The target is a growth inhibitor from Halobacteria, possibly a single domain of the protein.

Target sequence: MRDERCDVVIAVDPFRGDSSGRPFLIVGSEETPFHGEQYIALSLTTRTWYDERLPLNEGDWDDGGAPRSSSIMPWSVNSIDADLIERYQGRLGTDVVDEATTRLVEYVGPD

The site is mostly loop. Target residues T45 to Y50, including R47 and W49, form its core, and it extends to R22, M73, P67, R68 and a patch made of D13, F15 and R16.

The binder is an antibody Fv, starting from: VH: QVQLVQSGAEVKKPGASVKVSCKAFGYTFLDEYSHWVRQAPGQGLEWVGWIMMQVGTTNYAQKFQGRVTMTRDTSISTAYMELSRLRSDDTAVYYCARSSVYDSDGVIWGQGTMVTVSS VL: DIQMTQSPSSVSASVGDRVTIACRASESIEKEVNWYQQRPGKAPQLLIYAADFLESGVPSRFSGSGSGTDFTLTINSLQPEDFATYYCQQDYSSRDTFGGGTKLEIK

The predicted pose of the binder on its target:
Amino acid sequence: MRDERCDVVIAVDPFRGDSSGRPFLIVGSEETPFHGEQYIALSLTTRTWYDERLPLNEGDWDDGGAPRSSSIMPWSVNSIDADLIERYQGRLGTDVVDEATTRLVEYVGPD
Amino acid sequence: QVQLVQSGAEVKKPGASVKVSCKAFGYTFLDEYSHWVRQAPGQGLEWVGWIMMQVGTTNYAQKFQGRVTMTRDTSISTAYMELSRLRSDDTAVYYCARSSVYDSDGVIWGQGTMVTVSS
Amino acid sequence: DIQMTQSPSSVSASVGDRVTIACRASESIEKEVNWYQQRPGKAPQLLIYAADFLESGVPSRFSGSGSGTDFTLTINSLQPEDFATYYCQQDYSSRDTFGGGTKLEIK
């Protein structure tokens, strides 16, 4: 199964070592070039001091969840290679993903 | 696999400044905090501050505001800490450490740099 | 800044003993406590993060617990290499603070 928009996946940084896996929210649609091989994703954080973060509640998860209280970082965009994905963590509801994506669009434009 | 190597020991007089470097060997595409933590002889650990390696934003412990400046050179993966107006009670081993800007796990430490402040 | 009060300041114990070390935060920090081990002349090493998650490569005889303001590090069946100084540290705030340390000595 290929990963989809709204999925939260654990991706590993091969340069940091085996224990470097971090959660990422896939926001790219299937129309993204190389979808299934690369994904447009936003970072998640357990840090509480980034004011622009979008905190997640248990109800925001349609499936699975995070072991720690987490937030989306709408400005923290990454291109994630499918080969780096270690596992599926869960799936967020479209409402919160759309809000995160709307904030990202506000940061990048157009005006 | 990422290894942090710090600059060598320093001996300074009161009133001088010291600049310690911390070079990372290895690559990461994710941003990191580069922390500085000091330890006076026979004492505990004391956090000095951090710099975000990619963004360059800093945050200092209240005690060091106005005396510490943290910088970095991303082209050589190196963080710097400069401490000014040195006093004898600044004598300590100064460690750098790298942590994720996202979570608490996976912290790596440098070997430490002894800074001695004496007349 | 959030103060971390660690107790006891030192513990004498024998190989095979079970030891607990306490850490109290001056305000609620949820589960945002890390535990470090430091051997003499060495840099600290992370043992436990987020109160009760074991760092990769750390033996299972180490465990952590707590939330809010009161936290505990437990070492079951002490080994010779466990005689070191242990620090709690909070990263709930963007300004970290460490506890005063607990020196674990061989009896």

Numbering is sequential along each chain, and antibody residues are marked heavy-chain or light-chain. All structures and binding effects described here are computed, and nothing has been measured.

## Mutant 1

Heavy-chain S99K + heavy-chain D103G + light-chain S93R alters both CDR3 loops. The serines only graze target R47 and W49, respectively, while the aspartate hydrogen-bonds to T46 and, through its backbone, R47. Computed binding drops sharply, and no reliable complex emerges. Extra positive charge may suit this arginine-rich site poorly, though the mutations cannot be judged separately.

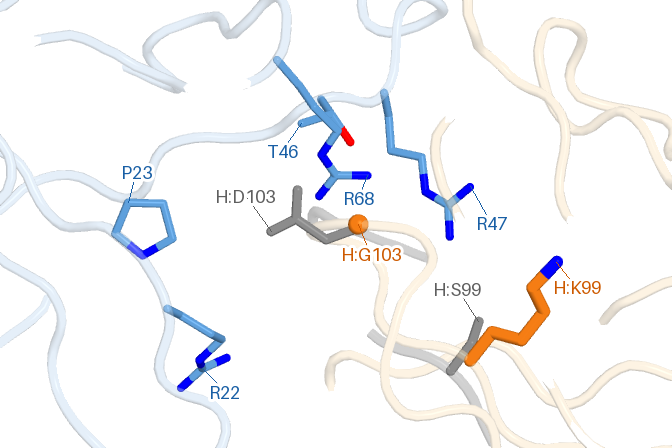
Heavy-chain D103G + S99K near target T46 and R47, with old side chains gray, new ones orange and target residues blue. Each close-up shows one of several predicted models, with close polar atoms joined by dashes; the description keeps to bonds found in a majority of the models.

## Mutant 2

Heavy-chain S104Y replaces a CDR-H3 serine that hydrogen-bonds to target R47. The modelled interaction gets much weaker. The antibody cannot be placed with confidence, perhaps because the ring needs more room than the site offers.

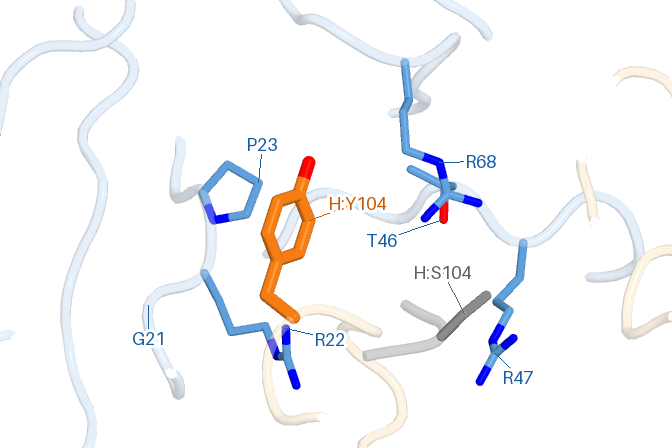
Heavy-chain S104Y, laid onto the earlier pose, near target R22, R47 and R68.

## Mutant 3

Heavy-chain E32D + S100R + D105F changes CDR-H1 and CDR-H3. The glutamate forms a salt bridge with target R16, the serine's backbone bonds to R47, and the aspartate pairs with R22. This mutant is far inferior by the score. There is no dependable structure, but shortening one acid, removing another and adding arginine plausibly spoils the charge match.

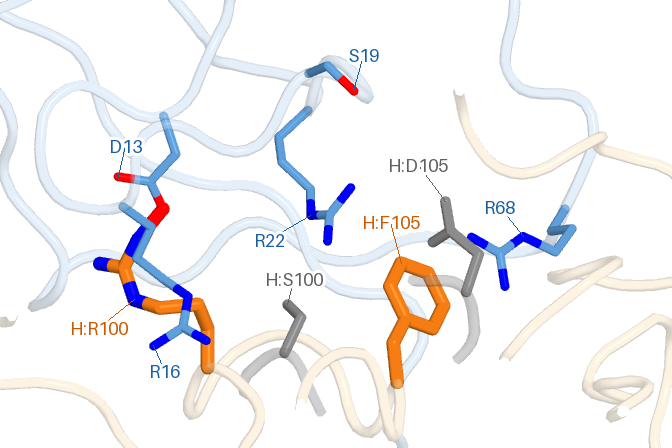
Heavy-chain S100R + D105F with target D13, R16 and R22.

## Mutant 4

Heavy-chain F29S removes a CDR-H1 ring that rests against target D13. Computed binding goes up, making this the current lead. The serine lies against target R16, while heavy-chain Y102 gains a backbone hydrogen bond with R47 and light-chain Y92 settles against T48. A small polar residue probably suits this charged patch better than a hydrophobic ring.

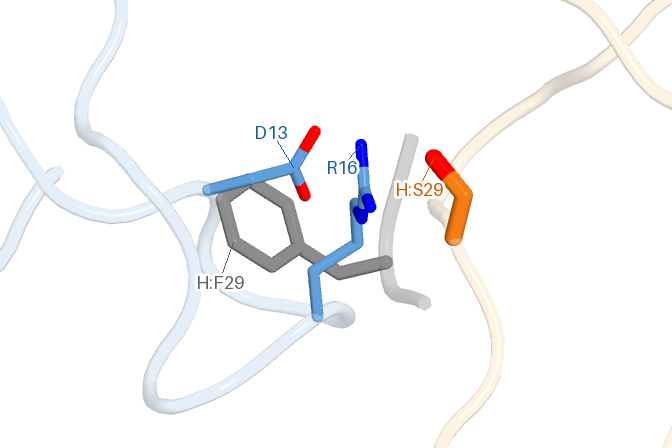
Heavy-chain F29S beside target D13 and R16, with the old binder laid onto the new pose.

## Mutant 5

Heavy-chain S29R puts a long, basic side chain where serine touches target R16. The mutation is predicted to strengthen binding and is carried forward. The arginine forms a salt bridge with target D13, which seems to outweigh lying against the similarly charged R16. Elsewhere, heavy-chain S104 gains a hydrogen bond to target R68, and heavy-chain Y102 loses its packing against T45.

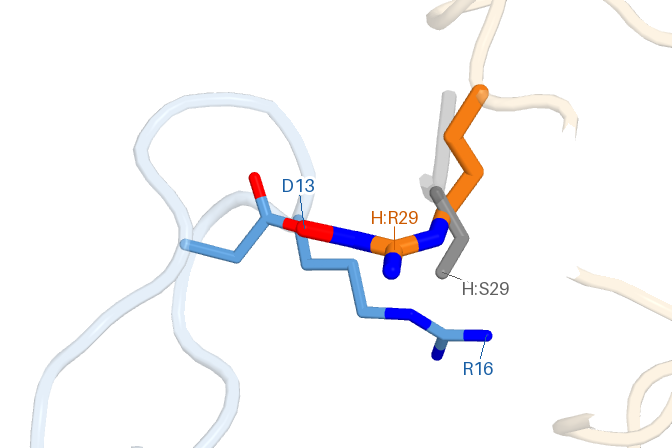
Heavy-chain S29R with target D13 and R16.

## Mutant 6

In heavy-chain Y102T + light-chain F53D + light-chain D91Q, the outgoing CDR-H3 tyrosine lies against target R22, S43 and M73. The CDR-L2 phenylalanine covers P67 and R68, and the CDR-L3 aspartate pairs with R47. The modelled interaction weakens greatly. Threonine keeps backbone bonds to target T45 and T46, but the aromatic packing and the R47 salt bridge disappear. Together these losses probably outweigh a regained bridge from heavy-chain D105 to target R22.

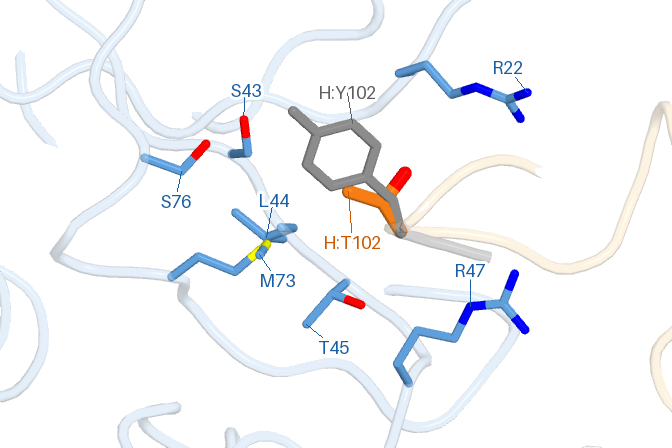
Heavy-chain Y102T among target R22, S43, T45 and M73.

## Mutant 7

Heavy-chain Y33I replaces a CDR-H1 tyrosine that leans on target W49 and hydrogen-bonds to it and Y50. Computed binding is essentially unchanged, so the current lead keeps tyrosine. Isoleucine still touches target W49, as heavy-chain W50 and M52 now do, and the methionine also reaches target Y50. The added nonpolar contact may offset the lost hydrogen bonds.

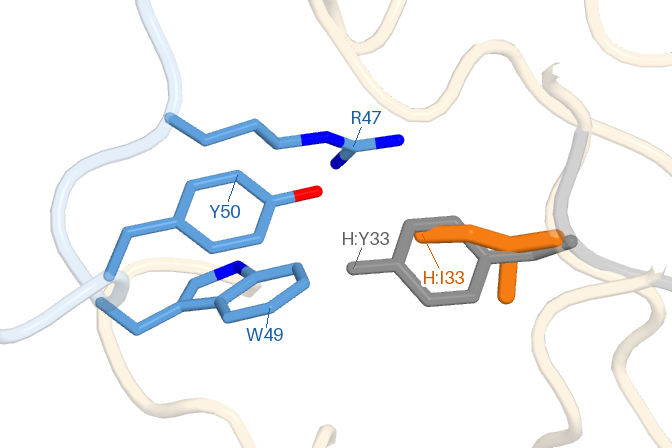
Heavy-chain Y33I beside target W49 and Y50.

## Mutant 8

Heavy-chain R29Y exchanges the arginine that pairs with target D13 and touches R16. The result is inferior by the score. Tyrosine meets target F15 and bonds to D13 through its backbone. Heavy-chain Y27 and T28 gain contacts too, apparently not enough to replace the salt bridge and a lost bond from heavy-chain S104 to target R68.

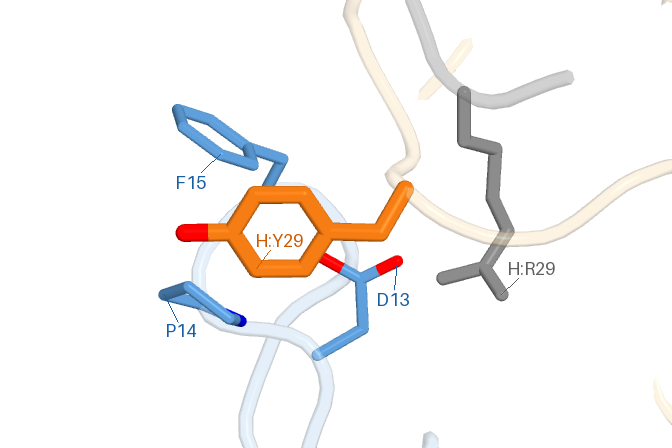
Heavy-chain R29Y near target D13 and F15, with the old binder laid onto the new pose.

## Mutant 9

Heavy-chain V101W enlarges a CDR-H3 residue whose backbone hydrogen-bonds to target Y50. Computed binding falls steeply. No convincing pose is found, so I can only infer that the indole keeps the loop from seating.

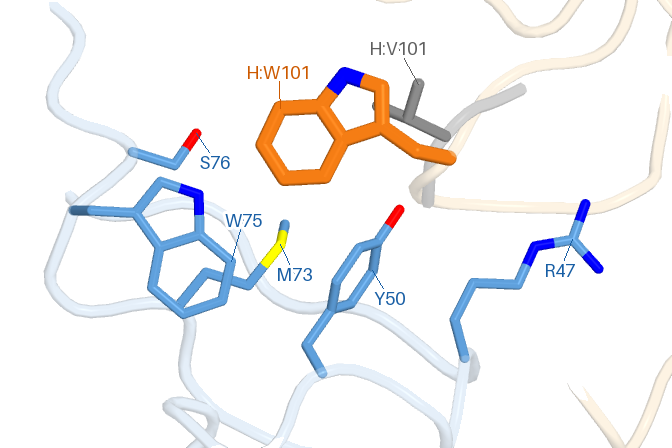
Heavy-chain V101W among target Y50, M73 and W75.

## Mutant 10

Heavy-chain Y33F + heavy-chain S99Q + light-chain D91H changes the tyrosine bonded to target W49 and Y50, a serine now bonded to R47, and the aspartate paired with R47. The combination is predicted to weaken binding. Phenylalanine lies against target R47 and W49 and glutamine keeps the R47 bond, but histidine only brushes the loop. Losing the salt bridge is a plausible cause, though the tyrosine's hydrogen bonds go too.

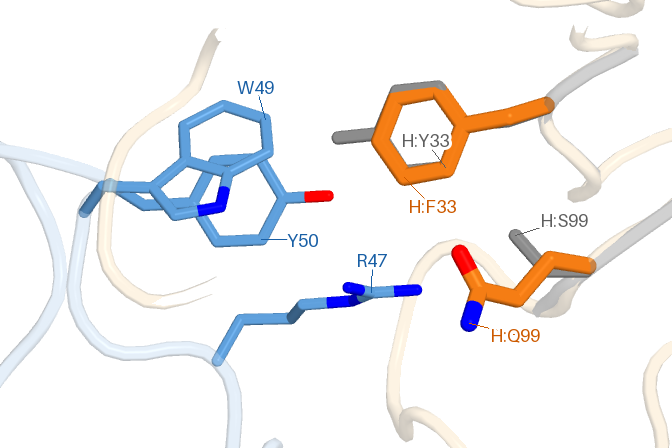
Heavy-chain Y33F + S99Q with target R47, W49 and Y50.

## Mutant 11

Heavy-chain S104D puts an acid where serine currently hydrogen-bonds to target R68. By the score, it is far inferior. The aspartate does form a salt bridge with R68, so the contacts do not explain the result.

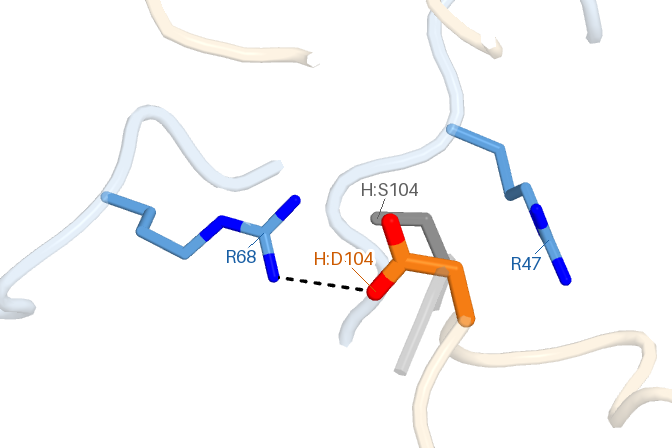
Heavy-chain S104D with target R47 and R68.

## Mutant 12

Heavy-chain Y102N removes the ring lying against target R22, S43 and M73, at a residue whose backbone bonds to T45, T46 and R47. The modelled interaction becomes far weaker, leaving no trustworthy pose. This single mutation suggests that the ring itself matters, perhaps by holding the backbone against the target loop.

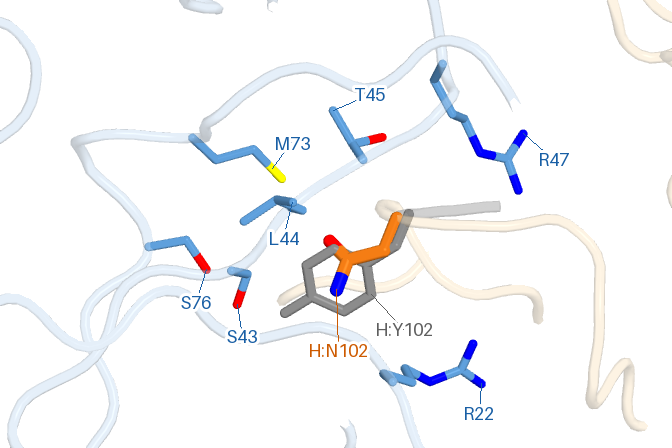
Heavy-chain Y102N among target R22, S43 and M73.

## Mutant 13

Heavy-chain Y27N + heavy-chain R29S + light-chain E32H alters both CDR1 loops. The tyrosine has no stable contact, the arginine pairs with target D13 beside R16, and the glutamate touches T48 and pairs with R68. Computed binding rises, and this becomes the current lead.

Asparagine and serine both lie against target R16, and the serine makes a backbone-to-backbone bond with F15. Histidine keeps the T48 contact. A better CDR-H1 fit and less repulsion from R16 may compensate for the lost salt bridges, but no single mutation can take the credit.

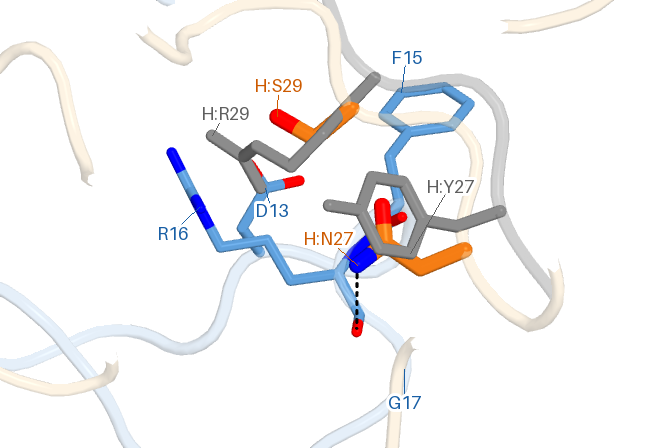
Heavy-chain Y27N + R29S beside target D13, F15 and R16.

## Mutant 14

Heavy-chain D31Y + heavy-chain S104W + light-chain D91F introduces three aromatic residues. The CDR-H1 aspartate sits near the like charge of target D13, while the serine and the light-chain aspartate both hold R47. This is predicted to weaken binding severely. No reliable complex is available, but bulky replacements for the partners of R47 may cost more than any relief near D13 returns.

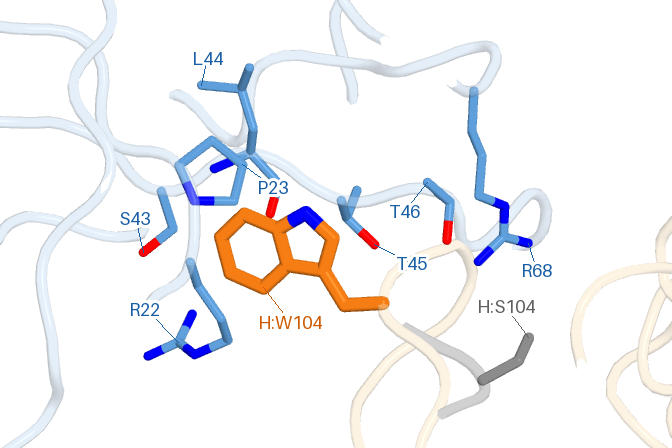
Heavy-chain S104W, laid onto the earlier pose, near target R22, T46 and R68.

## Mutant 15

Heavy-chain S29W replaces the serine that touches target R16 and bonds to the backbone of F15. Computed binding goes down. Tryptophan still meets R16, but the backbone bond is gone, suggesting that its bulk displaces CDR-H1.

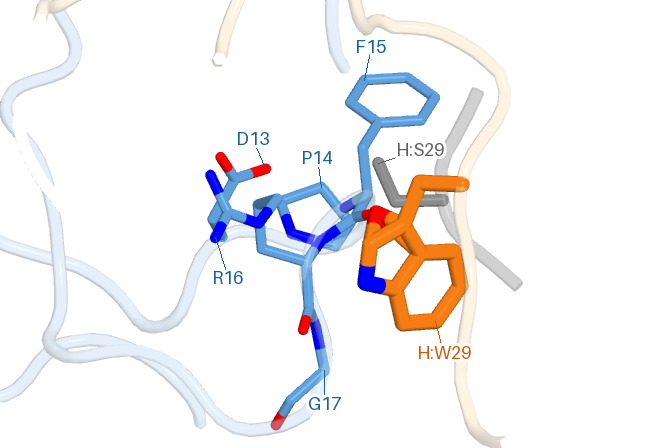
Heavy-chain S29W beside target F15 and R16.

## The final design

Mutant 13 is the best overall and far superior to the start by the score. It carries heavy-chain Y27N + heavy-chain F29S + light-chain E32H, and its interface is predicted with confidence.

Final sequence: VH: QVQLVQSGAEVKKPGASVKVSCKAFGNTSLDEYSHWVRQAPGQGLEWVGWIMMQVGTTNYAQKFQGRVTMTRDTSISTAYMELSRLRSDDTAVYYCARSSVYDSDGVIWGQGTMVTVSS VL: DIQMTQSPSSVSASVGDRVTIACRASESIEKHVNWYQQRPGKAPQLLIYAADFLESGVPSRFSGSGSGTDFTLTINSLQPEDFATYYCQQDYSSRDTFGGGTKLEIK

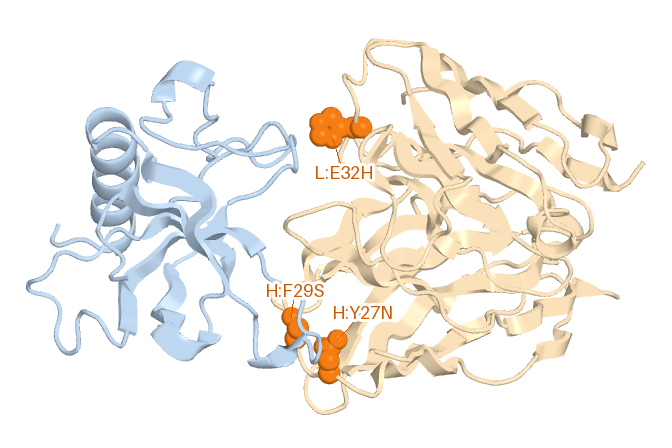
The final complex, with the target pale blue, the binder pale orange and side chains that differ from the start as orange spheres.

## What this target wants

The predictions favor leaving CDR-H3 intact, with the backbone of heavy-chain residues 100 to 103 hydrogen-bonded along the target's T45 to Y50 loop. They prefer the ring of heavy-chain Y102 against target R22, S43 and M73, with compact residues nearby: heavy-chain V101 and S104. Bulky aromatics at those two positions are best avoided, as is aspartate at the latter.

They also favor keeping heavy-chain E32 opposite target R16, heavy-chain D103 on T46, light-chain D91 opposite R47 and light-chain F53 over P67 and R68, although that evidence comes only from combined mutations. Against target W49, heavy-chain position 33 accepts tyrosine or isoleucine.

The predicted gains lie in the CDR1 loops. Heavy-chain position 29 does better with serine or arginine than with an aromatic ring, and the best combination joins serine there with heavy-chain N27 and light-chain H32. Despite the site's many arginines, an added salt bridge does not assure better computed binding, and side-chain size and backbone fit appear to matter at least as much.